# Side-chain edits in a minibinder designed against SdhE

## Sequences and site

Target, the FAD assembly factor SdhE from Gammaproteobacteria: MISDVEFRRLIWHSRRGMLELDVLLGPFTQLHFKTLDDTDQAHYLRLIEGEDADIWGWLQGTLAPADADIGRIVAMINEKVGAGLVR

Starting design, a 66-residue minibinder: SEEDRALAAEYLRLAAQLREKIMRYMREGPKSPEERRSMRTYIKLLYALARWFREFLRQVAREAAQ

The site centered on a helical stretch of the target, where nonpolar Leu19, Val23, Leu24, Pro27 and Leu31 lay among polar Glu20, Asp22 and Gln30. Target Trp56 and the loop from Val81 to Arg87 bordered it. The binder met this surface with two helices, using Leu14, Gln17, Leu18 and Lys21 of helix 1 and Tyr42, Leu45, Leu49 and Trp52 of helix 2, among others.

All structures and changes in binding described here were computed, not measured. Each round edited the reference, meaning the best design up to that point. Edited positions always belong to the binder.

## The rim and center of the binding face

Once Leu7Thr + Met39Phe was introduced in round 1, the predicted interaction with the target was strengthened. Leu7, in helix 1, had rested against target Gln30, which the shorter threonine only grazed. Position 39, in helix 2, made no lasting target contact with either side chain. A small polar residue may suit the rim beside a glutamine, but the contacts did not explain the gain, and neither edit was tested alone. Both were carried forward.

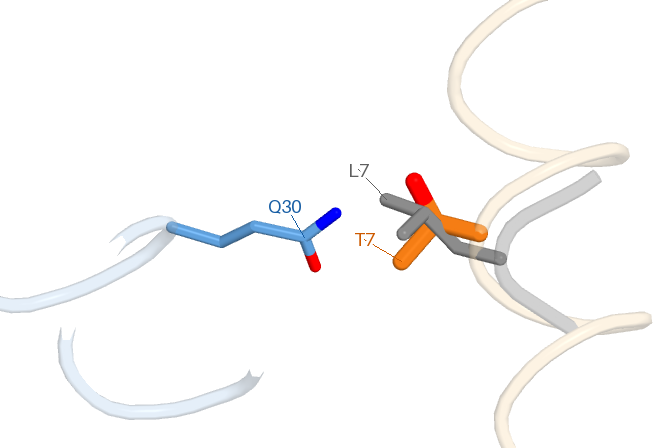
Leu7Thr beside target Gln30, with the old side chain in gray, the new one in orange and target residues in blue. Each close-up shows one of several predicted models, with close polar atoms joined by dashes; the text goes by what most predictions agree on, which may be fewer bonds.

In the Leu18Ala + Leu45Arg variant of round 2, predicted recognition of the target was far poorer. Leu18 had covered target Leu19 and Val23, while Leu45 had lain against target Glu20, Val23 and Leu24. The variant could not be placed reliably on the target. Alanine removes most of a leucine's greasy surface, and arginine brings a charge that is costly to bury, so either could have spoiled this largely hydrophobic center. The reference was unchanged.

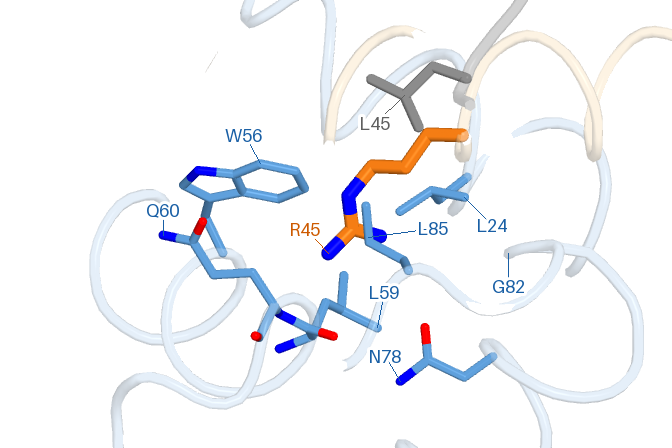
Leu45Arg laid onto the earlier design's pose, with target Leu24, Trp56, Leu59 and Leu85 among the residues drawn.

Tyr11Phe + Thr41Ile + Tyr42Asn + Ala48Trp, in round 3, likely made the binder neither tighter nor looser than the reference. Phe11 reached target Pro27, Ile41 stayed on target Trp56, and Trp48 settled against target Val81, which alanine had only brushed. Asn42 gave up the tyrosine's hydrogen bond to target Glu20 and its packing on target Leu19. Elsewhere, binder Lys21 left target Leu19 and formed a salt bridge with target Glu20, and binder Thr7 hydrogen-bonded to target Gln30. Gains and losses may have canceled, and the edits were not kept.

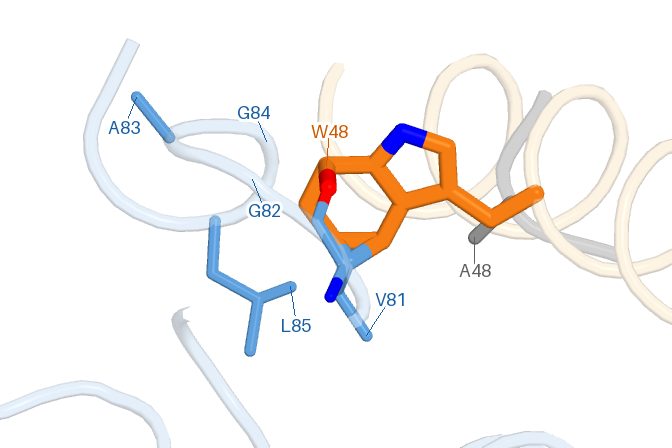
Ala48Trp beside the target loop from Val81 to Leu85.

For Glu10Leu + Leu49Pro, in round 4, the model indicated a weaker interface. Glu10 had lain against target Arg15 and Leu49 against target Val23, and the variant had no dependable bound arrangement. Proline lacks the backbone hydrogen that a helix needs and may have distorted helix 2. Leucine at position 10 also removed a negative charge beside an arginine. The two effects could not be separated, and the pair was dropped.

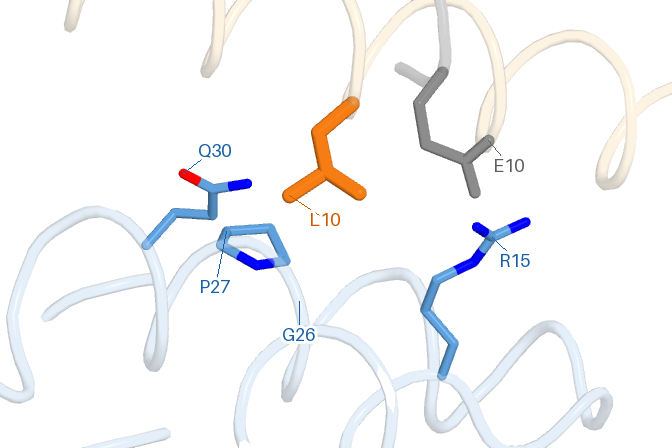
Glu10Leu with target Arg15, Gly26, Pro27 and Gln30.

## The periphery and the surroundings of target Leu19 and Glu20

Introducing Glu35Asp in round 5 lowered the predicted affinity. Neither acid, early in helix 2, held a contact with the target, although distant binder Glu10 lost its packing on target Arg15. Aspartate generally favors helices less than glutamate does, so the effect may have been indirect. Glu35 stayed.

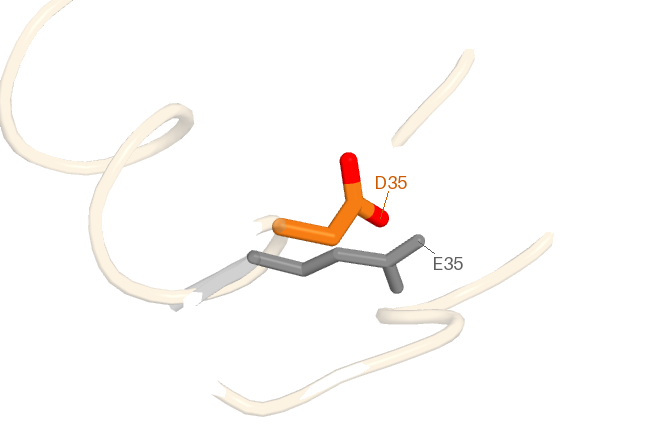
Glu35Asp, with no target residue near enough to be drawn.

Once Gln17Val was made in round 6, the modeled interaction was undermined. Valine still touched target Leu19, as glutamine had, but across the binding face binder Tyr42 lost both its hydrogen bond and its packing with target Glu20. A short, branched side chain in helix 1 may have shifted how the binder sat, a cost that extra hydrophobicity evidently did not offset. Gln17 was retained.

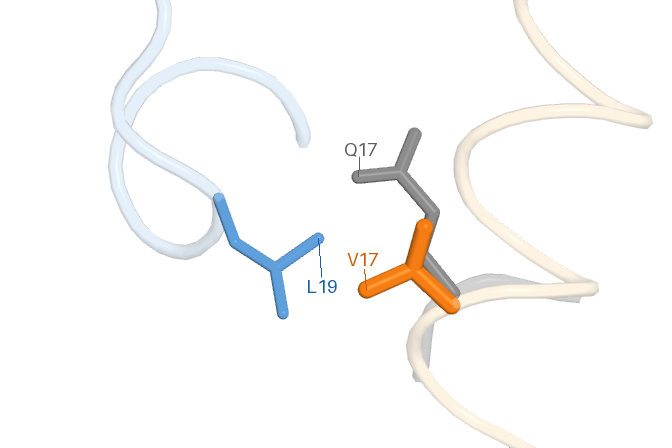
Gln17Val next to target Leu19.

In the Ala6Arg variant of round 7, predicted recognition was essentially intact. This position near the start of helix 1 had no persistent target contact before or after, consistent with a long charged side chain simply extending into solvent. The edit was not adopted.

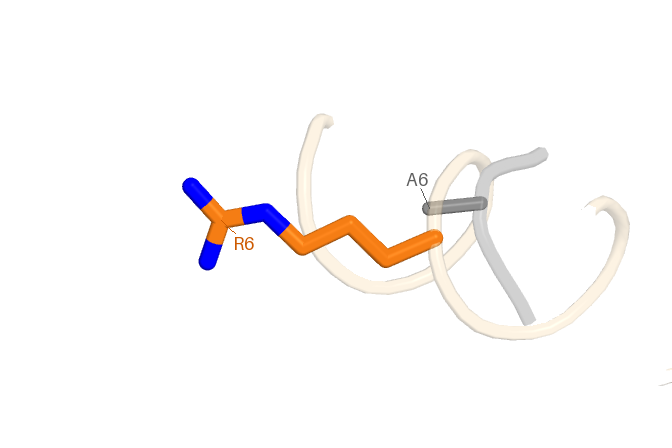
Ala6Arg, with no target residue within drawing range.

Glu10Lys + Tyr11Lys + Tyr42Phe + Lys44Ile, in round 8, likely made the binder much looser, and no credible complex emerged. In the reference, Glu10 lay on target Arg15, Tyr11 had no regular partner, Tyr42 hydrogen-bonded to target Glu20, and Lys44 bonded to the backbone of target Arg87. The edits removed both hydrogen-bond donors and put positive charge near a target arginine. Any of these changes might have contributed, and all were discarded.

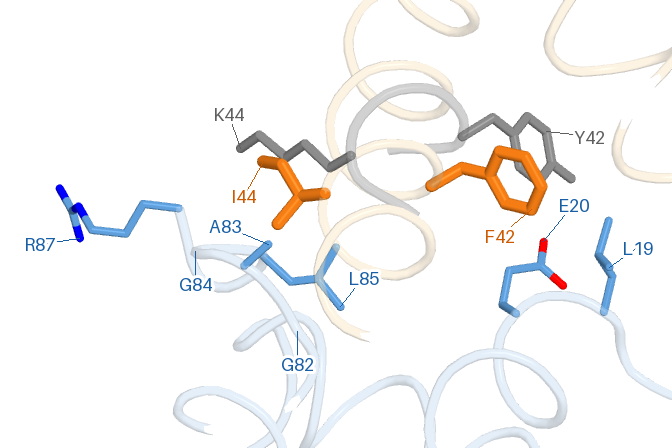
Lys44Ile and Tyr42Phe laid onto the earlier design's pose, with target Leu19, Glu20, Gly82 to Leu85 and Arg87.

## The Val81 loop, the Pro27 edge and outlying positions

For Ala48Thr, in round 9, the model pointed to a stronger interface. Alanine had barely reached target Val81 and Ala83, whereas threonine packed against Val81. One helical turn along, binder Trp52 gained contacts with target Leu24 and Lys80, while binder Glu10 left target Arg15. The slightly larger side chain probably filled a gap and helped seat helix 2 against the loop. Thr48 entered the reference.

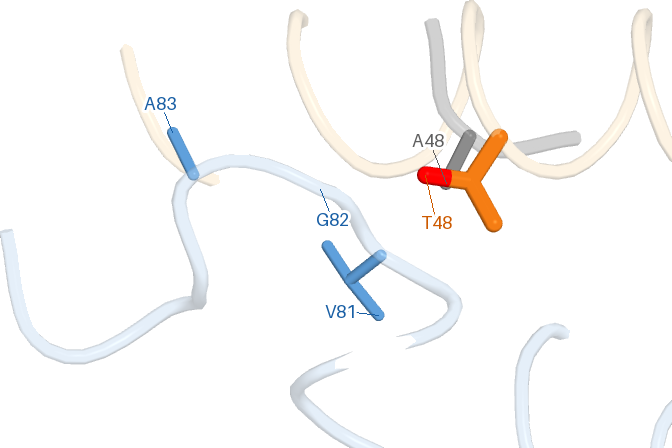
Ala48Thr facing target Val81, Gly82 and Ala83.

Introducing Tyr11His + Arg37Met in round 10 sharply lowered the predicted affinity. In the current reference, Tyr11 rested on target Pro27 and Arg37 hydrogen-bonded to the backbone of target Gln60. Neither replacement kept a target contact. Binder Leu18 and Leu49 also came off target Val23, and binder Trp52 off target Leu24. New contacts, including binder Thr48 on target Val23, suggested that the binder had slid into a poorer fit. The pair was set aside.

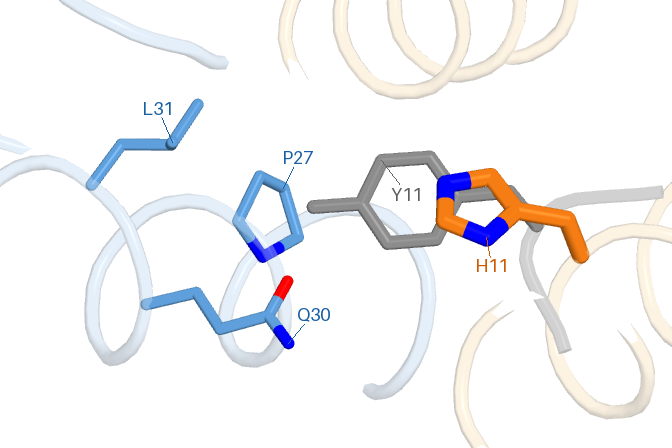
Tyr11His with target Pro27, Gln30 and Leu31.

Once Glu20Arg was made in helix 1 in round 11, the computed interaction was strengthened. Neither side chain engaged the target steadily, so the contacts offered no explanation. The charge reversal might have favored approach to acidic target residues such as Glu20 and Asp22, but this was conjecture. Arg20 was carried forward.

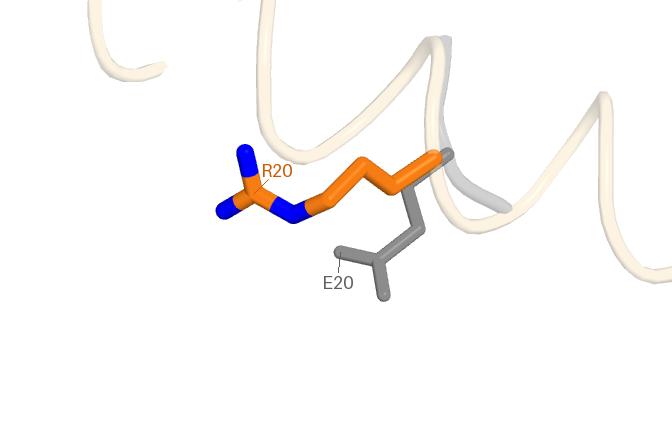
Binder edit Glu20Arg, with no target residue close enough to show.

In the Ser38Ala variant of round 12, predicted recognition was far poorer. The edit removed only a hydroxyl from helix 2, and neither residue had a stable partner on the target. The contacts did not account for so large a change. The reference kept its serine.

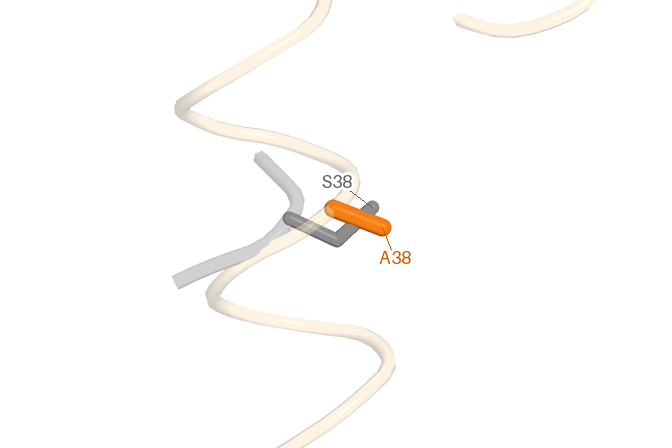
Ser38Ala, with no target residue near enough to appear.

Glu3Asn + Gln17Met + Tyr42Phe + Thr48Glu, in round 13, likely gave a much looser binder, for which no trustworthy placement was found. Glu3 had formed a salt bridge with target Arg8, Gln17 had touched target Leu19, Tyr42 had hydrogen-bonded to target Glu20, and Thr48 had packed on target Val81. Asparagine cannot form the salt bridge, phenylalanine lacks the hydroxyl, and glutamate sets a charge against a valine. No single cause could be assigned, and none of the edits was kept.

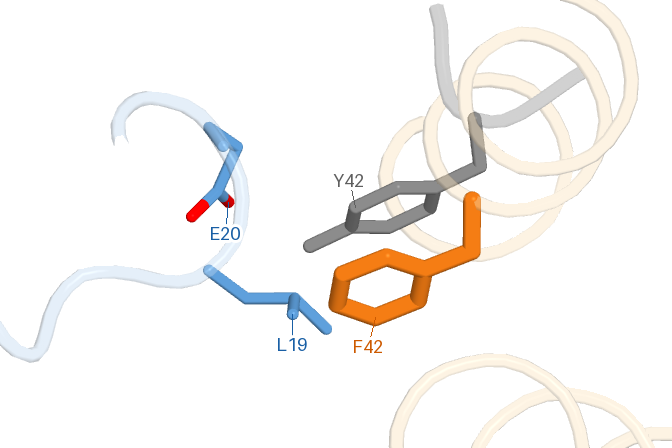
Tyr42Phe beside target Leu19 and Glu20.

## Helix 2 and the patch around target Leu31

For Pro30Val + Ser38Ala + Tyr47Glu + Trp52Phe, in round 14, the model indicated a stronger interface. Position 30, in the connecting loop, and positions 38 and 47 had no sustained target contacts before or after. Phe52 preserved the tryptophan's packing on target Leu24, Pro27, Leu31 and Lys80 but not Val81, and binder Glu55 gained a hydrogen bond to target His32. The smaller ring may have fitted more closely, although no variant isolated it. Ser38Ala had been strongly unfavorable alone, so its effect either depended on context or was outweighed here. All four edits joined the reference.

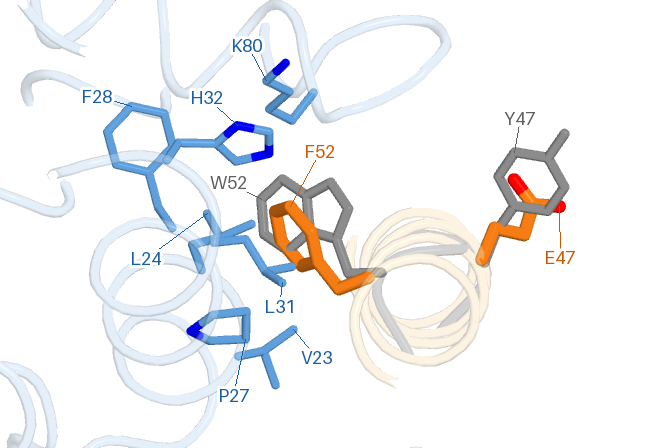
Trp52Phe and Tyr47Glu, with target Leu24, Pro27, Phe28, Leu31 and Lys80 among the residues drawn.

Introducing Thr48Ala in round 15 greatly lowered the predicted affinity. Threonine had packed against target Val81, and the reverted design could not be positioned with confidence. This agreed in direction with round 9, although earlier references had tolerated alanine. With Phe52 not reaching target Val81, the binder may have come to rely more on position 48. Thr48 remained.

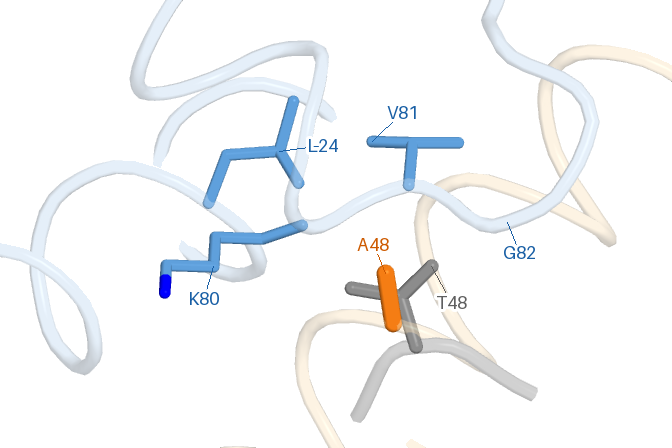
Thr48Ala laid onto the earlier design's pose, with target Leu24, Lys80, Val81 and Gly82.

Once Phe52Val + Glu55Tyr was introduced in round 16, the predicted interaction was severely undermined. Val52 touched target Pro27 but no longer target Leu24, Leu31 or Lys80. Tyr55 stayed on target Leu31 but lost the hydrogen bond to target His32. Binder Arg51 also released the backbone of target Lys80, binder Leu18 left target Val23, and binder Glu10 approached the like-charged target Asp22. Valine was probably too small to span the patch, though the tyrosine may have shared the cost. Neither edit was retained.

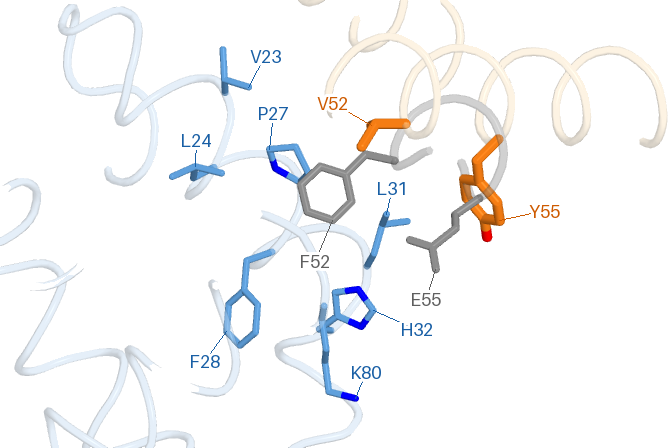
Phe52Val and Glu55Tyr, with target Leu24, Pro27, Leu31, His32 and Lys80 among the residues drawn.

In the Phe56Trp variant of round 17, predicted recognition was far poorer, and the bound position was uncertain. Phe56 had only skimmed target Gln30 and Leu31. The larger indole may have crowded this edge or disturbed packing between the binder's own helices. The reference was left as it stood.

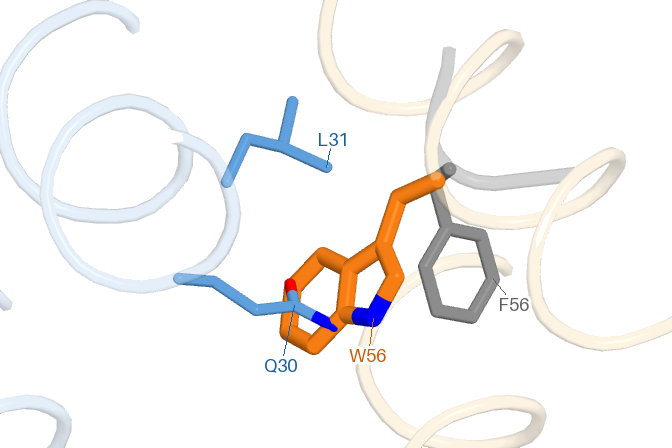
Phe56Trp laid onto the earlier design's pose, beside target Gln30 and Leu31.

## What the predictions favor at this site

The best design was the reference from round 14, carrying Leu7Thr + Glu20Arg + Pro30Val + Ser38Ala + Met39Phe + Tyr47Glu + Ala48Thr + Trp52Phe. It was predicted to bind far better than the starting design, with a confidently modeled interface.

Final design: SEEDRATAAEYLRLAAQLRRKIMRYMREGVKSPEERRAFRTYIKLLETLARFFREFLRQVAREAAQ

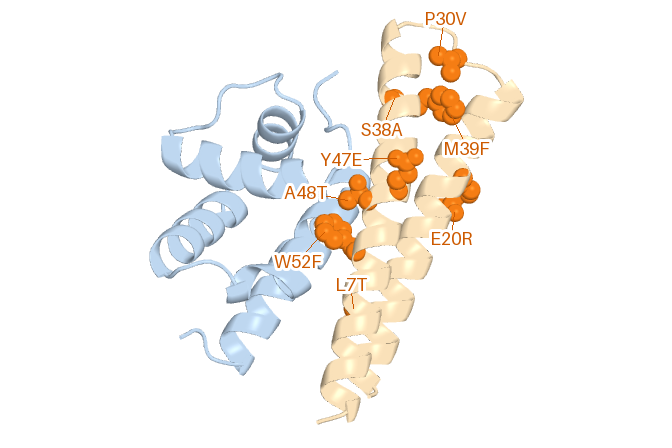
The final complex, with the target in pale blue, the binder in pale orange and side chains that differ from the start as orange spheres.

The predictions favored a hydrophobic center, with binder leucines 14, 18, 45 and 49 gathered around target Val23. Binder Gln17, Leu18 and Lys21 covered target Leu19, and Tyr11 rested on target Pro27. Position 52 suited an aromatic ring able to span target Leu24, Pro27, Leu31 and Lys80. The clearest single-position preference was threonine over alanine at position 48, against target Val81.

Around this center, the favored design held polar links from binder Glu3 to target Arg8, Tyr42 to target Glu20, Glu55 to target His32, and Lys44 and Arg51 to the target backbone. None was tested by a lone substitution, and the Tyr42 bond was lost without net cost in one combination. Arginine was preferred over glutamate at binder position 20, despite making no steady contact.

The predictions argued against valine at position 17, aspartate at 35, alanine at 48 and tryptophan at 56. With less certainty, because the edits came in groups, they also argued against shrinking the side chains at 18 or 52, placing charge at 45 or 48, and putting proline within helix 2.